# Designing a minibinder for the ferric uptake regulation protein from Cyanobacteriota

Target sequence: MAAYTPSALKAELNERGWRMTPQRETMLKTFQNLPESTHLSAEDLCDLLEKEGEPISLSTIYRNLKLMARMGILRELELAEGQKRYEINQPAPHHHHHLICVRCNKTIEFKNDSVLKVGAKTADRSGYHILDCQLLIHGICPTCQRSILPI

Starting binder: QRLMLEVPADKLPEMPRRFVYEQARKYGVPIRIERGDDLVVTFDADELSEDDLEYLALIAFVYGPSQ

The predicted pose of the binder on its target:
């Protein structure tokens, strides 16, 4: 029994007259090559692909990001200012949480297993299947505190 | 035609994992799920819809072993 690989699936799709979406593959490779804890807006991805010589229209990027987020391949994050950011989805224990300065928008990402434990316990009490649990902490960073403290 | 998906069990997030298990159960194929780090599932490509096959391809592309 042959192991499934991306190349074997691509060949099977081609034999059936289907093509895997090359633009989707390009977008996913871009995400896969990013440093850990890096997430992109649609506009960031559009700019990166243009610089790499593989431009994809912003409307195409929006459509595919939303689709892959709905499929659970990407994780959609709403950070400061309501802007949507995207990353390759991971099992819930590996999800990052965010500490955001509301003055300068500096963002610190962190992991903490206790957040998922609380979320899972809460979801279980209500009969929910948990798909994601994110802690977003709004605060004032030390730099911005220095401009506030002296009155 | 039979295909085997192999993916590290600790990399597969909740929605893709549920999809893989539901497809395997739906088609009644004898499923060998190996213990340890790897989830191994076999299905008949001829039984999958186009959308399901595309989703499975995405799962393998993102979470499957590097080639």
């Amino acid at each position: 029994m042959a192991a499934y690989t991306p190349s074997a699936l691509k060949a099977e799709l081609n034999e059936r007259g289907w093509r895997m979406t090359p633009q989707r593959e390009t977008m996913l490779k871009t995400f896969q090559n990013l440093p850990e804890s890096t997430h992109l807006s649609a506009e960031d991805l559009c700019d990166l692909l243009e610089k790499e010589g593989e431009p994809i229209s912003l409307s195409t990027i929006y459509r595919n990001l939303k689709l892959m987020a709905r499929m659970g391949i990407l994780r959609e994050l709403e950070l400061a200012e309501g802007q949507k950011r995207y990353e390759i989805n991971q099992p819930a224990p590996h999800h990052h949480h965010h500490l955001i300065c509301v003055r300068c928008n500096k963002t610190i990402e962190f992991k903490n297993d206790s957040v998922l434990k609380v979320g899972a316990k809460t979801a279980d009490r209500s009969g929910y299947h948990i798909l994601d649990c994110q802690l977003l902490i709004h605060g004032i960073c030390p730099t911005c505190q220095r401009s506030i403290l002296p009155i | 035609q039979r295909l085997m998906l192999e993916v590290p069990a600790d990399k597969l997030p909740e929605m893709p994992r549920r999809f893989v298990y539901e497809q395997a159960r739906k088609y009644g194929v004898p499923i060998r799920i190996e213990r340890g780090d790897d989830l191994v599932v076999t299905f008949d490509a001829d039984e999958l819809s186009e959308d399901d096959l595309e989703y499975l391809a995405l799962i393998a592309f993102v979470y499957g072993p590097s080639q």

All structures and binding effects here, however plausible, are computed rather than measured.

## Trial 1: F61L, Y63F and P65V

The F61L, Y63F and P65V mutations sharply reduce predicted affinity, leaving no reliable binding pose. In the parent sequence, Phe61 on the second helix rests against target Met20, Glu25, Leu28 and Lys29, while Pro65 makes no lasting contact. Binder Tyr63 hydrogen-bonds to the target backbone at Ile73 and Asn89. Phenylalanine lacks its hydroxyl, which may contribute to the loss.

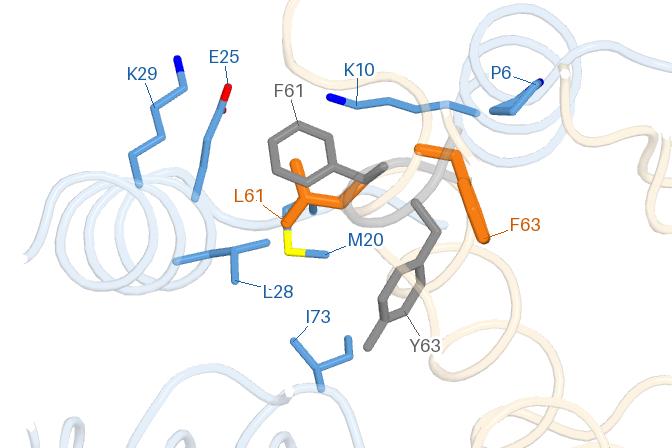
F61L and Y63F near target Met20, Leu28 and Ile73, with old side chains gray, new ones orange and target residues blue. Only one of the repeated predictions is pictured each time, with dashes for its possible hydrogen bonds; the text counts only contacts that most of the models share.

## Trial 2: L12Q, L56P and I59V

With L12Q, L56P and I59V, binding is expected to fall steeply, and no dependable pose emerges. The original residues only graze target Pro91, Leu9 and Ile73, respectively. Proline cannot donate a backbone hydrogen bond, so Pro56 may distort the binder's second helix.

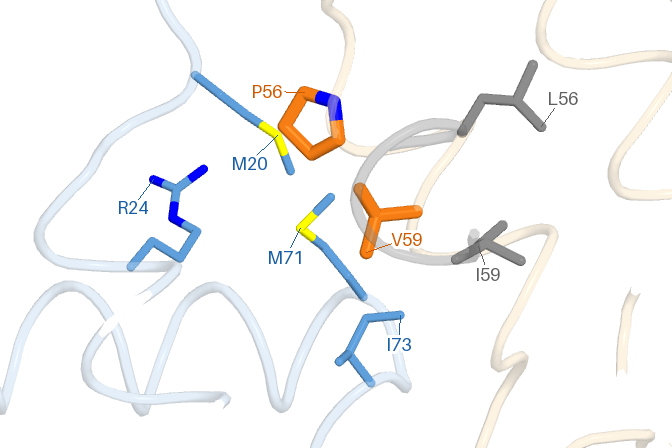
L56P and I59V, overlaid on the earlier pose, near target Met71 and Ile73.

## Trial 3: M4L, L5I and Y55L

The complex bearing M4L, L5I and Y55L is likely far looser than with the parent sequence, and its arrangement is uncertain. On the binder's first strand, Met4 originally touches target Ala3, while Leu5 has no consistent partner. Binder Tyr55 lies against target Met71 and Ile73 and hydrogen-bonds to the Met71 backbone, a bond leucine's side chain cannot make.

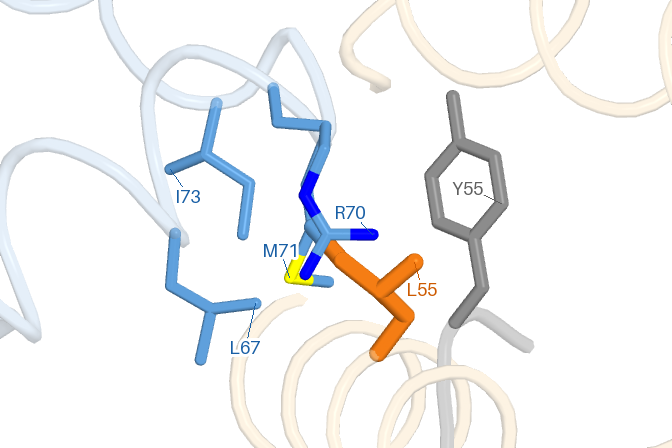
Y55L beside target Arg70, Met71 and Ile73.

## Trial 4: E50D, E54Y and F61P

E50D, E54Y and F61P greatly weaken modelled binding, with no convincing pose. Binder Glu50 only brushes target Trp18, but Glu54 forms a salt bridge with target Arg24 that neutral tyrosine cannot keep. Pro61 also replaces a broad hydrophobic side chain and may strain the helix.

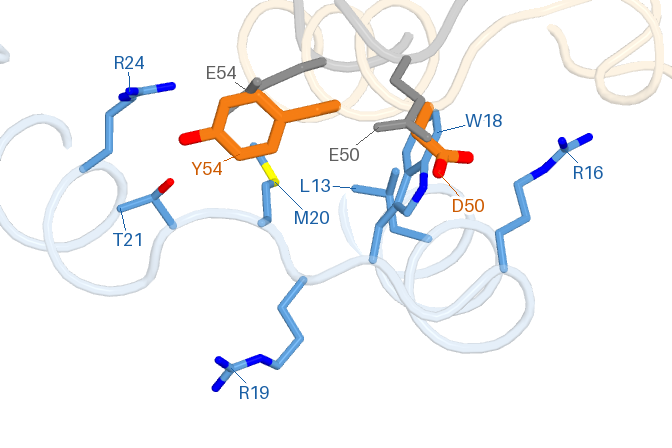
E54Y and E50D, overlaid on the earlier pose, near target Trp18 and Arg24.

## Trial 5: Q1L and L53M

Once Q1L and L53M are introduced, binding is expected to drop far below that of the parent sequence. The binder can no longer be placed reliably. Leu1 forfeits Gln1's hydrogen bond to target Glu12, and flexible Met53 may fit target Leu13 and Trp18 less snugly than Leu53 does.

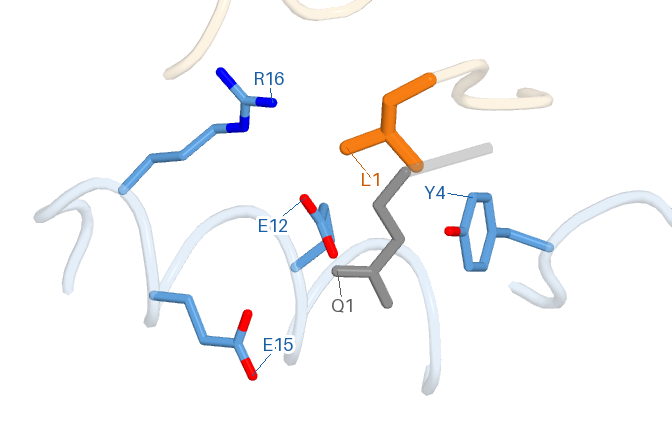
Q1L near target Glu12 and Arg16.

## Trial 6: M4A and Y63F

The complex carrying M4A and Y63F is likely looser. Binder Ala4 only skims the target's N-terminus, and Phe63 loses Tyr63's hydrogen bonds to the backbone of target Ile73 and Asn89. Binder Leu58 also leaves Ile73. A new bond from binder Val62's backbone to target Gln32 apparently cannot compensate.

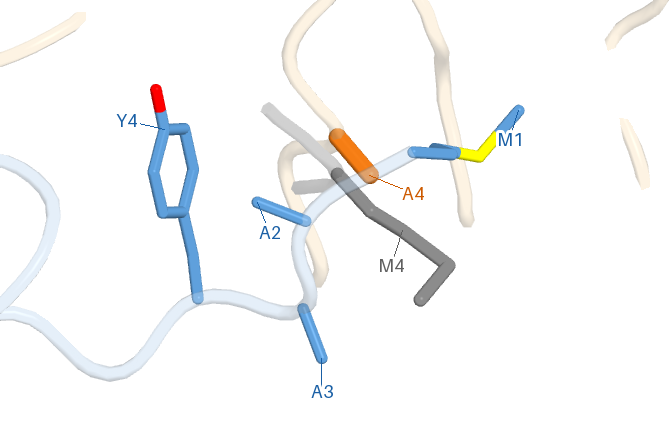
M4A beside target Met1, Ala2, Ala3 and Tyr4.

## Trial 7: M15K, A45P and F61L

M15K, A45P and F61L enhance predicted affinity. On the first helix, Lys15 keeps Met15's contacts with target Met71, Gly72 and Leu131 and adds a hydrogen bond to the Arg70 backbone. Loop residue Pro45 settles against target Leu13 and Arg16, where alanine only grazes Arg16.

Binder Leu61 gives up target Lys29 but keeps Met20, Glu25 and Leu28, and its backbone bonds to Gln32. Binder Glu54 gains hydrogen bonds to target Thr21. The added polar bonds plausibly help, and F61L alone seems unlikely to explain trial 1. All three mutations enter the parent sequence.

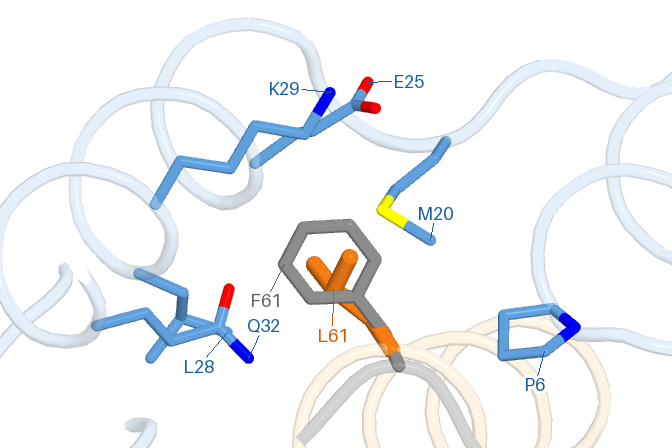
F61L among target Met20, Glu25, Leu28 and Gln32.

## Trial 8: P45F, L61Y and V62L

With P45F, L61Y and V62L, binding is expected to decrease markedly, and no credible pose remains. Each mutation enlarges a side chain already in contact: Pro45 with target Leu13 and Arg16, Leu61 with Met20 and Leu28, and Val62 with Leu28 and Ile88. Crowding is a possible cause.

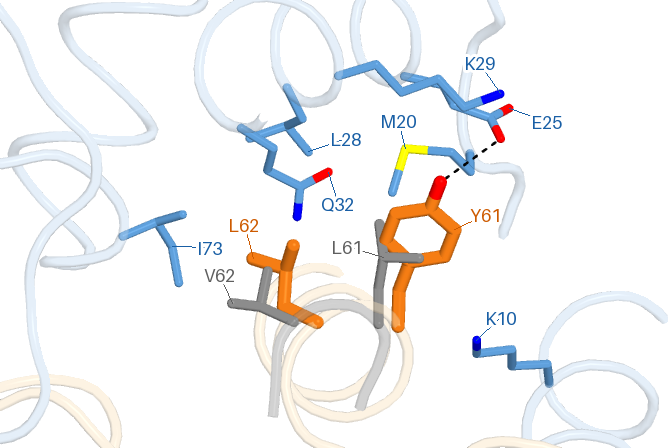
L61Y and V62L near target Met20, Leu28 and Gln32.

## Trial 9: K11I, E54P and I59P

The complex with K11I, E54P and I59P is likely much looser, and its geometry is unresolved. Binder Lys11 and Ile59 touch the target only lightly, but Pro54 sacrifices Glu54's bonds to target Thr21 and Arg24. Two prolines probably also disrupt the second helix.

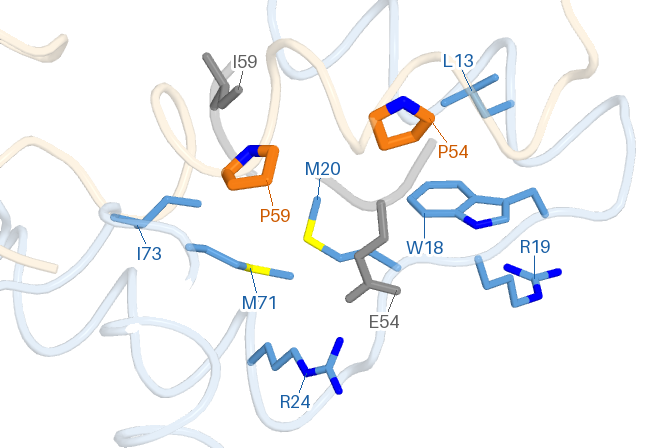
E54P and I59P, overlaid on the earlier pose, near target Arg24 and Ile73.

## Trial 10: E6Y, D46E and Y55R

E6Y, D46E and Y55R reduce predicted affinity. Binder Tyr6 meets target Ala3 just as Glu6 does, while Glu46 loses Asp46's faint contact with target Arg16. Binder Arg55 still touches target Met71 but loses both the hydrogen bond and the Ile73 contact, suggesting that this site suits tyrosine's ring and hydroxyl better.

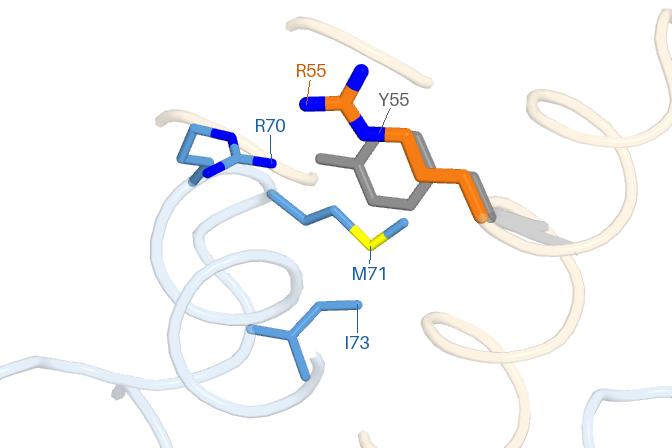
Y55R beside target Arg70, Met71 and Ile73.

## Trial 11: L5Y, G64L and Q67I

Adding L5Y, G64L and Q67I is expected to weaken binding substantially. Binder Tyr5 keeps target Leu9 and adds Tyr4, and Leu64 presses more closely on target Pro6. However, Ile67 loses Gln67's hydrogen bond to target Ser7, and binder Thr42 leaves target Met1. These modest shifts do not explain so large a decline.

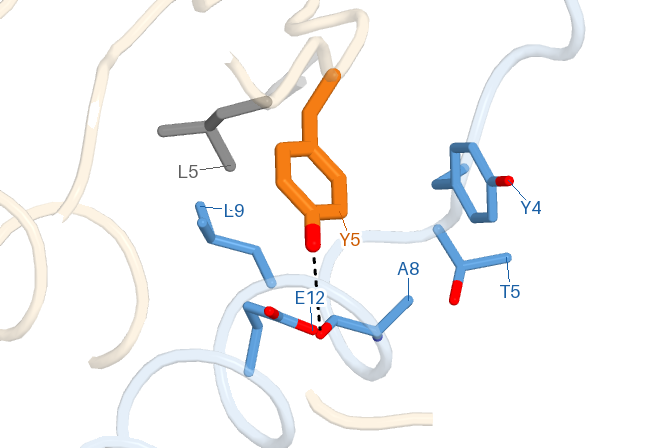
L5Y near target Tyr4 and Leu9, with the old binder overlaid on the new pose.

## Trial 12: D10E, Q23M and P65V

The complex bearing D10E, Q23M and P65V is likely tighter. Binder Glu10 grazes target Pro91 as aspartate does, and position 23 still has no regular partner. Binder Val65 extends proline's light touch on target Pro6 to Tyr4 and Thr5, while Gln67 trades its bond with target Ser7 for contact with Thr5. The contacts offer no clear reason for the gain. All three mutations join the parent sequence.

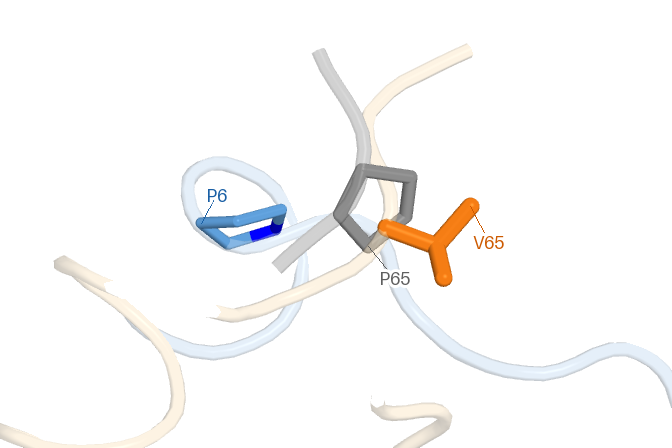
P65V beside target Pro6.

## Trial 13: M4P, P13S and P16L

M4P, P13S and P16L severely reduce predicted affinity, leaving no trustworthy pose. In the parent sequence, Met4 forms a backbone-to-backbone hydrogen bond with target Tyr4, which proline could disrupt. Binder Pro13 contacts target Asn89 and Gln90, and Pro16 contacts Gly72. Replacing both may change how the first helix begins.

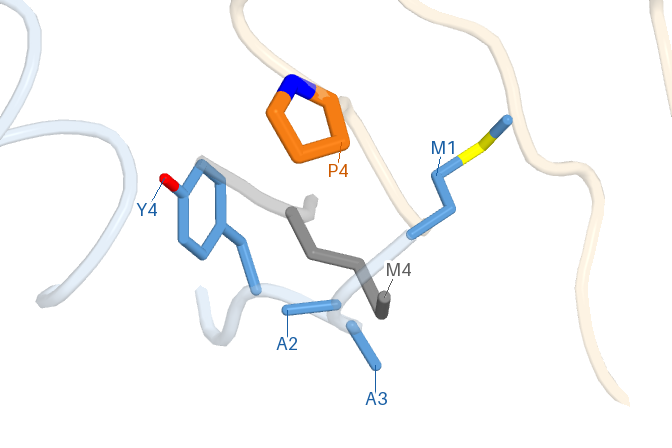
M4P beside target Met1, Ala2, Ala3 and Tyr4.

## Trial 14: K15W and D44H

With K15W and D44H, binding is expected to decrease. Binder Trp15 keeps the hydrogen bond to target Arg70's backbone and reaches farther, to Asp132, while His44 loses aspartate's slight contact with target Arg16. Binder Gln1 and Met4 lose hydrogen bonds to target Arg16 and Tyr4, which may outweigh the larger side chain's extra coverage.

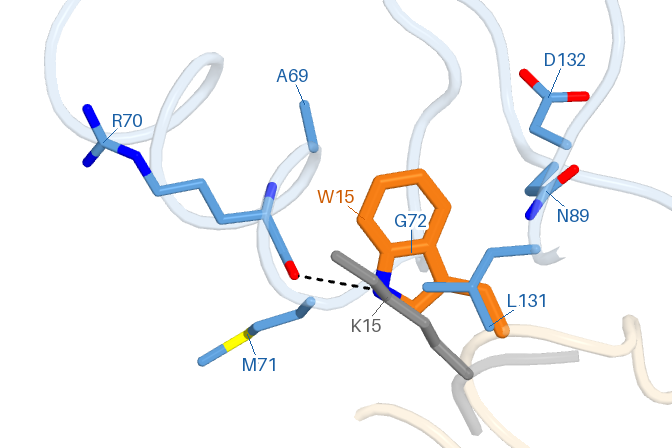
K15W among target Arg70, Met71, Leu131 and Asp132.

## Trial 15: M4I, E10Q and Y55E

The complex carrying M4I, E10Q and Y55E is likely far looser, with no well-defined pose. Binder Glu10 is peripheral, but Ile4 alters the strand residue lying along target Met1 to Tyr4. Binder Glu55 replaces tyrosine with a negative charge, probably a poor match for hydrophobic target Met71 and Ile73.

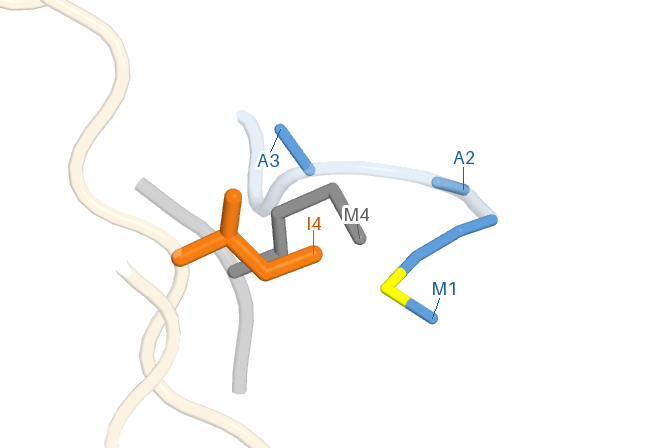
M4I beside target Met1, Ala2 and Ala3.

## Trial 16: F19I and L58M

F19I and L58M enhance predicted affinity. Ile19 on the first helix reaches target Met71, whereas Phe19 has no stable contact. Binder Met58 keeps leucine's contacts with target Met20 and Met71 and adds Leu28 and Met68, so its longer, flexible side chain may fill this hydrophobic patch better. Binder Ile59 also closes onto target Ile73, although Lys15 leaves target Met71. Both mutations are kept.

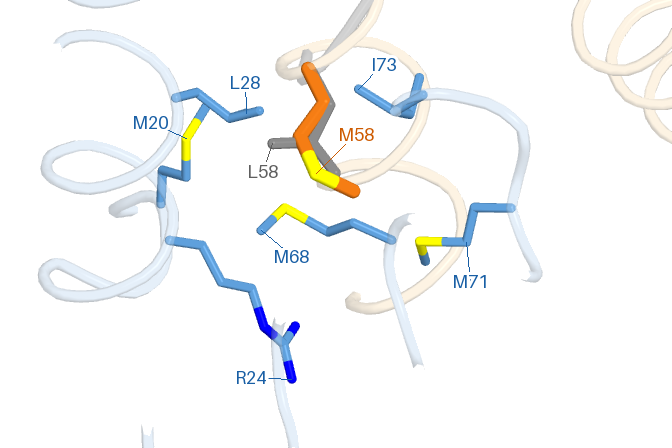
L58M among target Met20, Leu28, Met68 and Met71.

## What this target wants from a binder

The best design comes from trial 16 and combines D10E, M15K, F19I, Q23M, A45P, L58M, F61L and P65V. Its predicted binding is far better than that of the starting binder, and its interface is modelled with confidence.

Final binder: QRLMLEVPAEKLPEKPRRIVYEMARKYGVPIRIERGDDLVVTFDPDELSEDDLEYLAMIALVYGVSQ

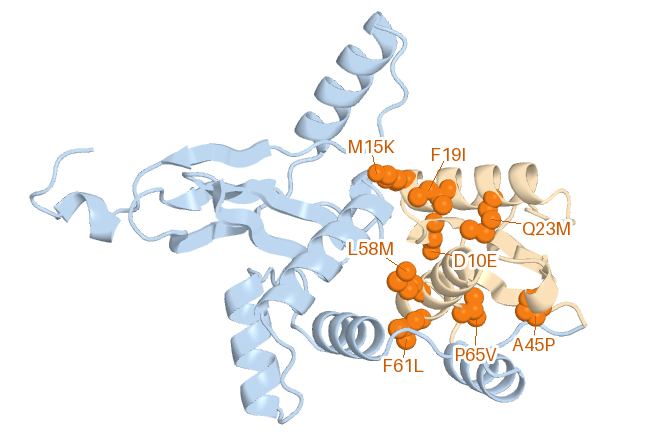
The final complex, with the target pale blue, the binder pale orange and side chains changed from the start shown as orange spheres.

Every trial changes several residues, so individual preferences are inferences. The predictions favor an intact second helix with hydrophobic Leu53 against target Leu13 and Trp18, and medium-sized Met58, Leu61 and Val62 over the patch formed by target Met20, Leu28, Met68, Met71 and Ile88. Polar anchors flank these residues: acidic Glu54 for target Thr21 and Arg24, and Tyr55 and Tyr63, whose hydroxyls can bond to the target backbone.

Elsewhere, they favor binder Met4 along the target's N-terminus, Lys15 as a hydrogen-bond donor to the target Arg70 backbone, hydrophobic Ile19 against target Met71 and compact Pro45 by target Arg16. They disfavor the combinations that put proline in the second helix, replace Met4, Glu54 or either anchoring tyrosine, or add aromatic bulk at binder positions 15, 45 and 61.